A tryptophan, flanked in sequence by a lysine and an isoleucine, sat on a short strand of the phosphoribosyltransferase from Vulcanisaeta. That strand, the loop after it and a stretch near the enzyme's N-terminus formed the site for a series of nanobody mutants. All structures and binding outcomes here were computed, not measured.

Target sequence: MADYHRYKWEDIERGVLKLVQDVVKSGYQPDVLIGISKGGVVIASLMSDMLGVPADLMQLSHWGFGKAKDDVVIKYGPSIDVKNLSVLLIDDVSDTGMTLNTAKEILIRLGAKEVKTAVLDYKAMSSKYVPDYYAYKWINWVYIIYPWESFETFKNVGINDARVIFTKHELIKMQELMRP

Starting nanobody, numbered sequentially rather than by an antibody scheme: EVQLVESGGGVVQPGRSLRLSCAASGFTISNYSMHWVRQAPGKGLEWIGNIVNEEYKNYNPSLKSLVTISRDDSTNTLYLQMNSLRAEDTAIYYCARGIPAIEGYPGGIEYIQSWGKGTLVTVSS

Predicted structure:
């Protein structure tokens, strides 16, 4: 029922470049990038290279695959002391906005001077929080599959959806890894 | 099943205008980026443009002043308006479905996932 969109790495790189260009154009000069594990860390690593700004991470916990929960808690991070630092907080997607907004509030409480937010994908129809930077704005809700989530997606969707998402060779390989 | 059926092609005199239609079935066109592409005889594919919504359209810079892409969501139909037609506009014109509707993506053939069968436009005196 839900439409799926599967990213290629080239699309990730293009989107990251747009985020970097927008951050530079805005004049915001973060002291540190903080990626929300897992996808935010990938994006933060790529942005760190392009901006010349060190990257750290936060790991948050929420229940339910593909959906943000109302209660988001820190599992660990960041390891850097953010007091009086300007932070760029990075995730892959803002679906409801809860994760991003909660992480921003936590960093402010930890003493960050300023926190701005960036995502690759802003789901405008479902996100109550508008990120400061986004590469792609989604008009309709679509299940987004990032390159770093292919195996997790295979495990969590039904076989009928998996046949739409993955090639035959990929299905065989992923089934071998699952060991019936 | 996804189907795209182009119509409105035929023989037209230079300097005239022509509107092509593409009837889509098996999906809702407003949920996707919709494209027009053409192929002149003996040439490669040339991307014309795409539409995500009224506020987000991309056009091939070389064709931008000559074409307009629109759609009618109530009839699930995509349109290509072409003006001031020239002999070099003779081509097979394809309607195509791209990726889901996303503002921020550039245009291009690389984003096309499903193709129509095409309609021939011949610009001839």
């Amino acid at each position: 029922m839900a439409d799926y969109h599967r990213y290629k790495w080239e699309d990730i790189e293009r989107g990251v470049l747009k985020l970097v260009q927008d951050v530079v154009k805005s004049g915001y000069q973060p002291d540190v990038l903080i990626g929300i594990s897992k996808g935010g860390v990938v994006i933060a690593s790529l942005m760190s290279d392009m901006l010349g700004v060190p990257a750290d991470l936060m790991q948050l916990s929420h229940w339910g695959f593909g959906k943000a929960k109302d209660d988001v808690v820190i599992k660990y991070g960041p390891s850097i002391d953010v007091k009086n630092l300007s932070v760029l907080l990075i995730d892959d997607v803002s679906d409801t906005g809860m994760t991003l907004n909660t992480a921003k509030e936590i960093l402010i409480r930890l003493g960050a001077k300023e926190v701005k937010t960036a995502v690759l994908d802003y789901k405008a129809m479902s996100s109550k929080y508008v990120p400061d930077y986004y590469a792609y704005k989604w008009i309709n809700w679509v299940y987004i599959i990032y390159p770093w989530e292919s195996f997790e997606t295979f495990k969590n969707v039904g076989i009928n959806d998996a046949r739409v998402i993955f090639t035959k060779h990929e299905l065989i390989k992923m089934q071998e890894l699952m060991r019936p | 099943e996804v189907q795209l059926v182009e119509s409105g092609g035929g023989v037209v005199q230079p300097g005239r205008s022509l509107r092509l239609s593409c009837a889509a079935s098996g999906f809702t066109i407003s949920n996707y980026s919709m494209h027009w592409v053409r192929q002149a005889p003996g040439k490669g594919l040339e991307w014309i443009g795409n539409i995500v919504n009224e506020e987000y359209k991309n056009y091939n810079p070389s064709l931008k002043s000559l074409v307009t892409i629109s759609r009618d969501d109530s009839t699930n139909t995509l349109y290509l308006q072409m003006n001031s037609l020239r002999a070099e506009d003779t081509a097979i014109y394809y309607c195509a479905r791209g990726i889901p509707a996303i503002e921020g993506y550039p245009g291009g053939i690389e984003y096309i996932q499903s193709w129509g069968k095409g309609t021939l436009v011949t610009v001839s005196s």

In the starting model, the nanobody's CDR3 loop made most of the contacts, with its Ala101 and Glu103 forming backbone hydrogen bonds to target Ile139 and Lys137. Each mutant was compared with the parent, meaning the best design up to that point.

The first mutant paired I99L with Y111W in CDR3 and ranked worse. In the parent, Ile99 rested against target His5 and Tyr111 hydrogen-bonded to target Arg14. The mutant could not be placed reliably, so neither mutation could be singled out.

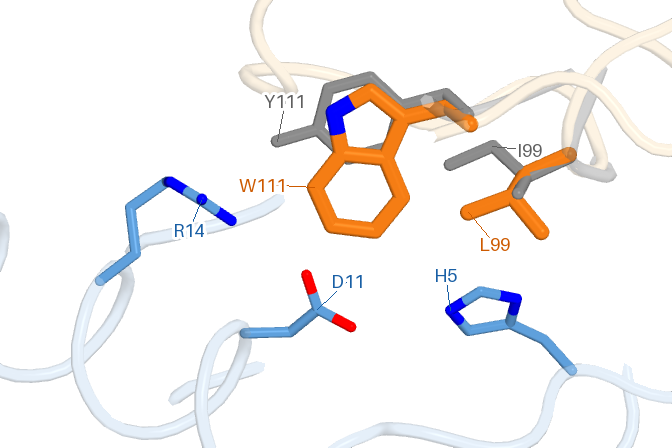
I99L and Y111W overlaid on the parent's pose near target His5, Asp11 and Arg14, with old side chains gray, new ones orange and target residues blue. The close-ups each come from a single predicted structure, whose polar contacts are dashed; a bond that most other predictions lack is treated as absent in the text.

P100F was predicted to weaken binding. The proline had lain against target Val142, and the mutant's position was uncertain. Phenylalanine adds bulk and frees the backbone, either of which may have unsettled the loop.

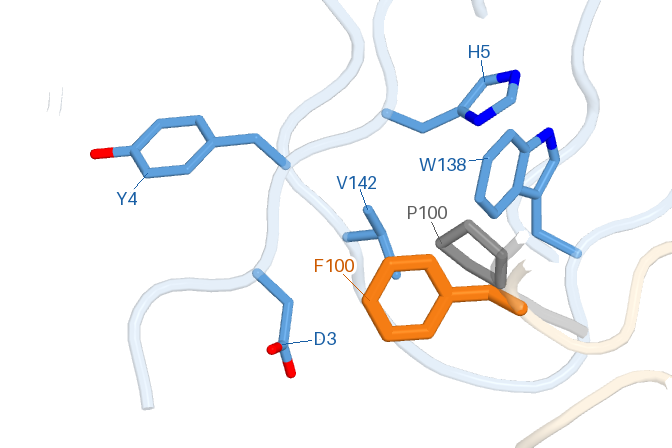
P100F beside target His5, Trp138 and Val142.

Y105F ranked better and became the parent. Removing the hydroxyl cost a hydrogen bond to target His5, while the ring stayed against target Tyr7, Asp11 and Tyr136. That bond may not have repaid the cost of taking a polar group out of water.

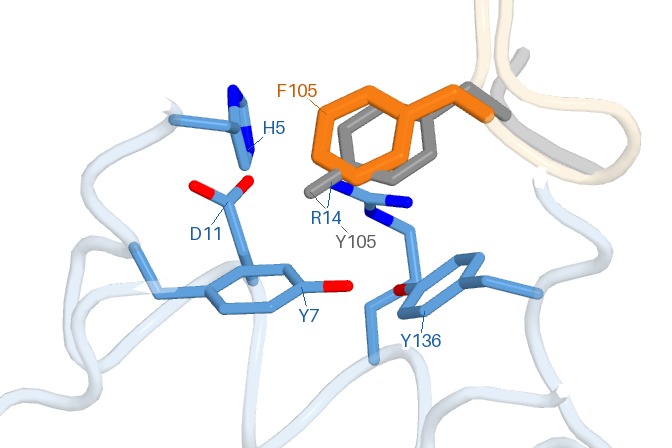
Y105F among target His5, Tyr7, Asp11 and Tyr136.

Together, N31R and G107P were predicted to strengthen binding, and both were carried forward. In CDR1, Asn31 had hydrogen-bonded to target Asn140; the longer, positive arginine lay against that residue and formed a salt bridge with target Asp3. Position 107 made no lasting contact before or after, though proline may have stiffened CDR3. Elsewhere, binder Glu110 gained a salt bridge to target Arg14, and binder Phe105 left target Tyr7. The credit could not be divided between the mutations.

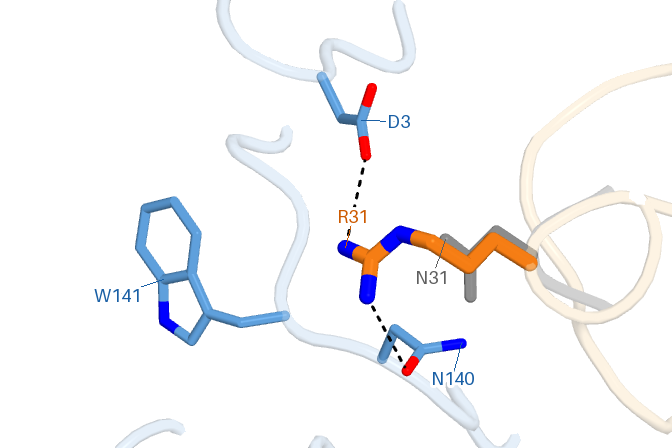
N31R near target Asp3 and Asn140.

With I102V, predicted binding was stronger, and this mutant became the parent. Valine, one carbon smaller, kept isoleucine's contacts with target Tyr136 and Trp138. Binder Val52 in CDR2 now reached target Ile139, and Phe105 met target His5 and Tyr7, suggesting that the smaller side chain let the nanobody settle closer.

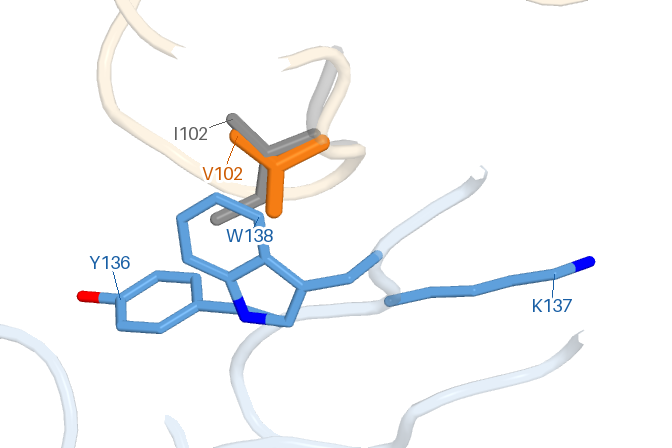
I102V next to target Tyr136, Lys137 and Trp138.

The combination of P100A and E103R ranked far worse. The parent's Pro100 touched target Trp138 and Val142, while its Glu103 lay along target Lys137 and Ile139. No dependable arrangement emerged for the mutant. Losing proline's rigidity and putting a positive charge beside a lysine were both plausible causes.

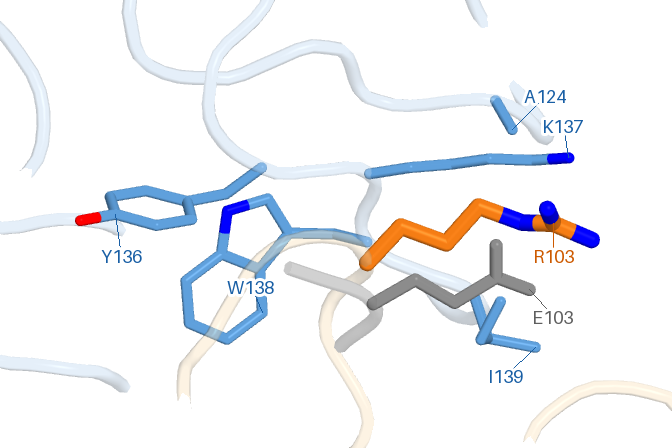
E103R overlaid on the parent's pose, by target Lys137 and Ile139.

For V102M with Y111K, the predicted effect was negative. Methionine still touched target Tyr136 and Trp138, but binder Val52 lost target Ile139. Lys111 exchanged tyrosine's hydrogen bonds to target Asp11 and Arg14 for a salt bridge with Asp11. Either the longer chain at 102 or the missing ring at 111 could have been responsible.

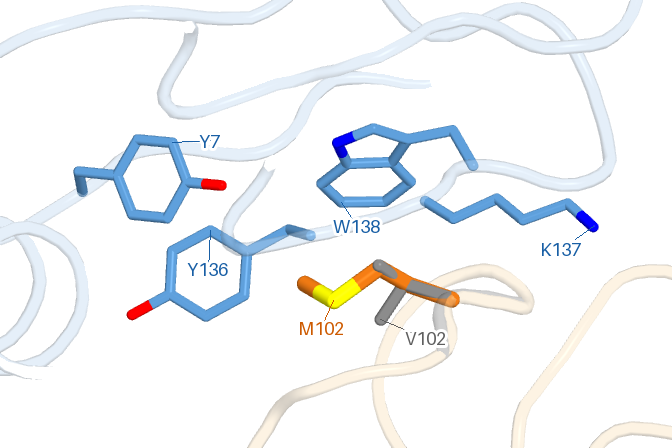
V102M with target Tyr7, Tyr136 and Trp138.

The mutant carrying S30D and P100T ranked worse. Ser30 had only grazed target Asn140, whereas Asp30 made a backbone hydrogen bond to it. Thr100 kept proline's contacts with target Trp138 and Val142 and added Asn140, although binder Val52 parted from target Ile139. The local gains did not explain the result; the loss of proline's constraint may have mattered more.

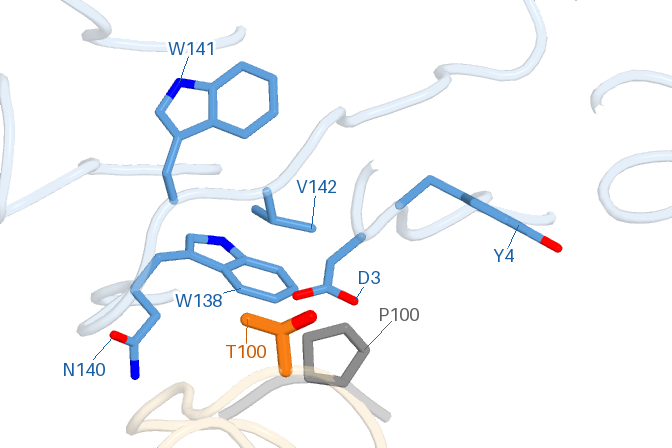
P100T beside target Trp138, Asn140 and Val142.

V102K was predicted to be highly damaging. Lysine stayed against target Tyr136 and Trp138 and added hydrogen bonds to target His5 and Tyr7. However, binder Val52, Pro100 and Phe105 lost their respective contacts with target Ile139, Trp138 and His5. Fitting a long, charged chain among aromatic rings probably cost more than the new bonds returned.

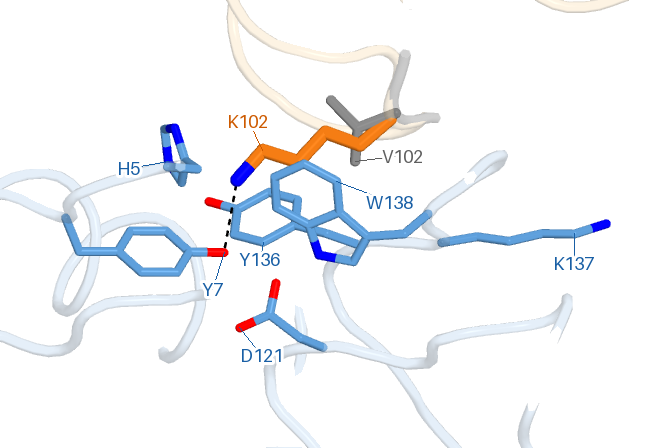
V102K among target His5, Tyr7, Tyr136 and Trp138.

Y32A was predicted to be tolerated, ranking about level with the parent, which stayed in place. This CDR1 tyrosine had leaned on target Asp3 and hydrogen-bonded to it, while alanine made no stable contact. Those interactions apparently added little, perhaps because binder Arg31 already engaged the aspartate.

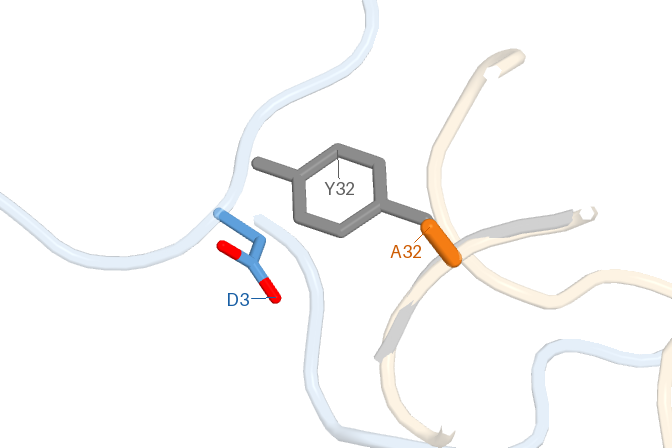
Y32A near target Asp3.

E110K left predicted binding essentially unchanged and was not kept. Glutamate had bridged to target Arg14 while sitting near the negative Asp11. Lysine bridged to target Glu10 and Asp11 while sitting near the positive Arg14. On a helix bearing both charges, each choice seemed to bring a similar mix of attraction and repulsion.

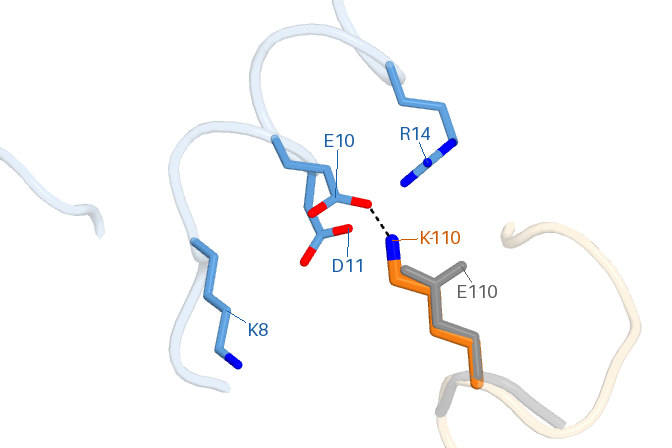
E110K alongside target Glu10, Asp11 and Arg14.

I99F was predicted to weaken binding greatly. Like isoleucine, phenylalanine touched target His5, but binder Tyr111 lost its hold on target Asp11, and Val52 lost target Ile139. The bulky ring may have wedged other parts of the interface apart.

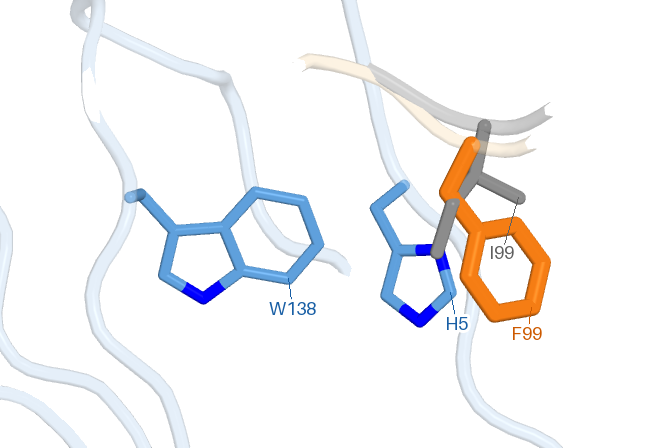
I99F next to target His5 and Trp138.

V102Y ranked far worse. Tyrosine retained valine's partners, target Tyr136 and Trp138, yet the contacts that had arrived with valine disappeared: binder Val52 with target Ile139, and Phe105 with target His5 and Tyr7. Despite some new packing elsewhere, this fitted the idea that position 102 had little room to spare.

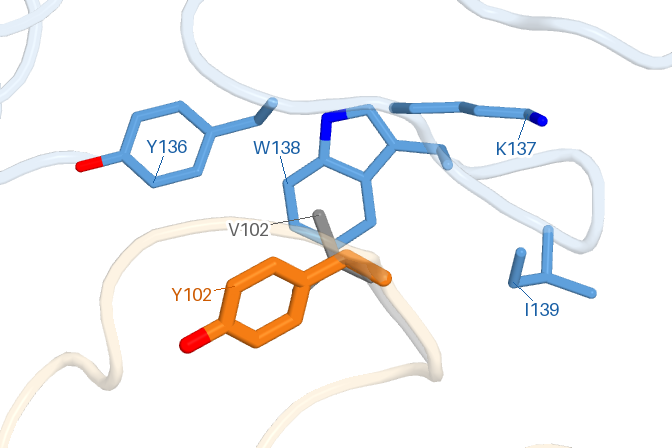
V102Y with target Tyr136, Trp138 and Ile139.

The predicted effect of A101Y was strongly negative. Tyrosine still touched target Ile139, but alanine's backbone hydrogen bond to it was gone, and binder Val52 and Glu103 also lost contact with that residue. A large side chain here probably kept the two backbones from pairing.

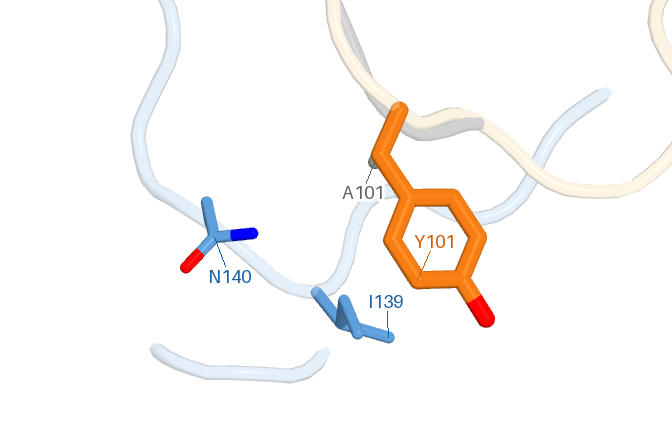
A101Y beside target Ile139 and Asn140.

With E103H, predicted binding was much weaker. Histidine preserved the backbone hydrogen bond to target Lys137 but no longer packed against that residue, and the nanobody shifted on the target. Glutamate's flexible, negative side chain may have suited the lysine's surroundings better, although no salt bridge was modelled between them.

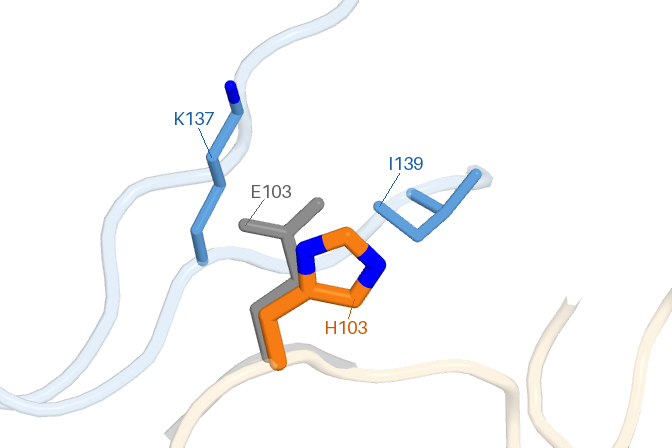
E103H near target Lys137 and Ile139.

Y32F with F105L ranked about the same, so the parent was retained. Phe32 stayed against target Asp3 without tyrosine's hydrogen bond. Leu105 kept target Tyr136 but gave up the ring's contacts with His5, Tyr7 and Trp138, while binder Ile99 picked up Trp138. In this pairing, at least, a nonaromatic hydrophobic residue seemed sufficient at 105.

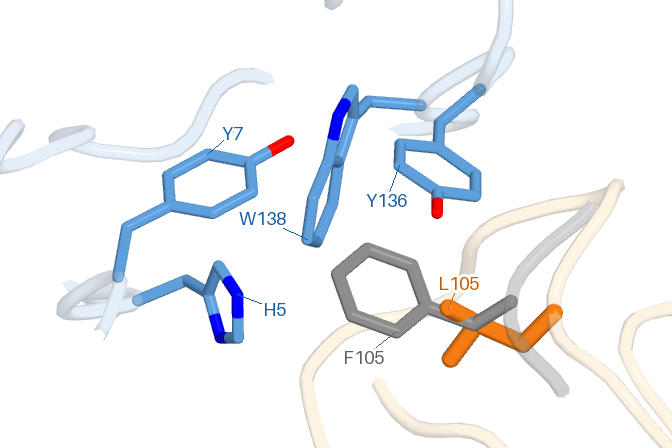
F105L among target His5, Tyr7, Tyr136 and Trp138.

I99S had a neutral predicted effect and was not carried forward. Serine only brushed target His5, where isoleucine had packed, and binder Tyr111 gained contact with that histidine. Set beside I99F, this suggested that position 99 coped with shrinking far better than with added bulk.

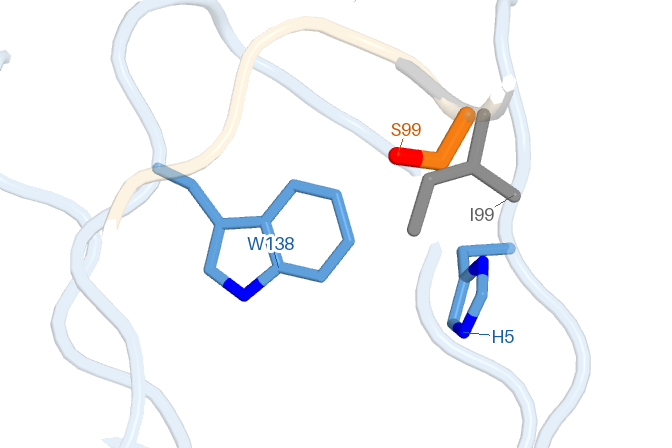
I99S by target His5 and Trp138.

The best design overall carried N31R, I102V, Y105F and G107P. It ranked far better than the start, and its interface was predicted with moderate confidence.

Final sequence: EVQLVESGGGVVQPGRSLRLSCAASGFTISRYSMHWVRQAPGKGLEWIGNIVNEEYKNYNPSLKSLVTISRDDSTNTLYLQMNSLRAEDTAIYYCARGIPAVEGFPPGIEYIQSWGKGTLVTVSS

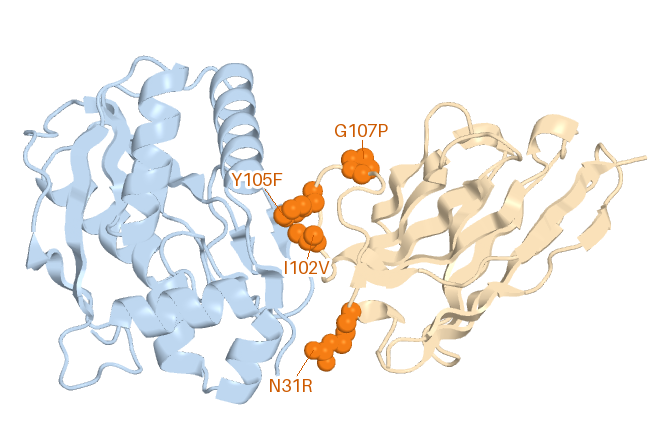
The whole final complex, with the target pale blue, the binder pale orange and side chains that differ from the start as orange spheres.

The predictions favored a binder whose CDR3 backbone paired with target Lys137 and Ile139, using alanine at 101, glutamate at 103 and a compact valine at 102 against target Tyr136 and Trp138. Around that core, they favored proline at 100 and a hydrophobic side chain without a hydroxyl at 105. Arginine at 31, facing target Asp3, was favored together with proline at 107. Tyrosine remained at 111, facing target Asp11 and Arg14, though it was never varied alone. Binder positions 32 and 110 were more forgiving, as was a smaller residue at 99. The changes to avoid were aromatic bulk anywhere from 99 to 102, lysine at 102 and histidine at 103, even where the new side chain kept or added contacts of its own.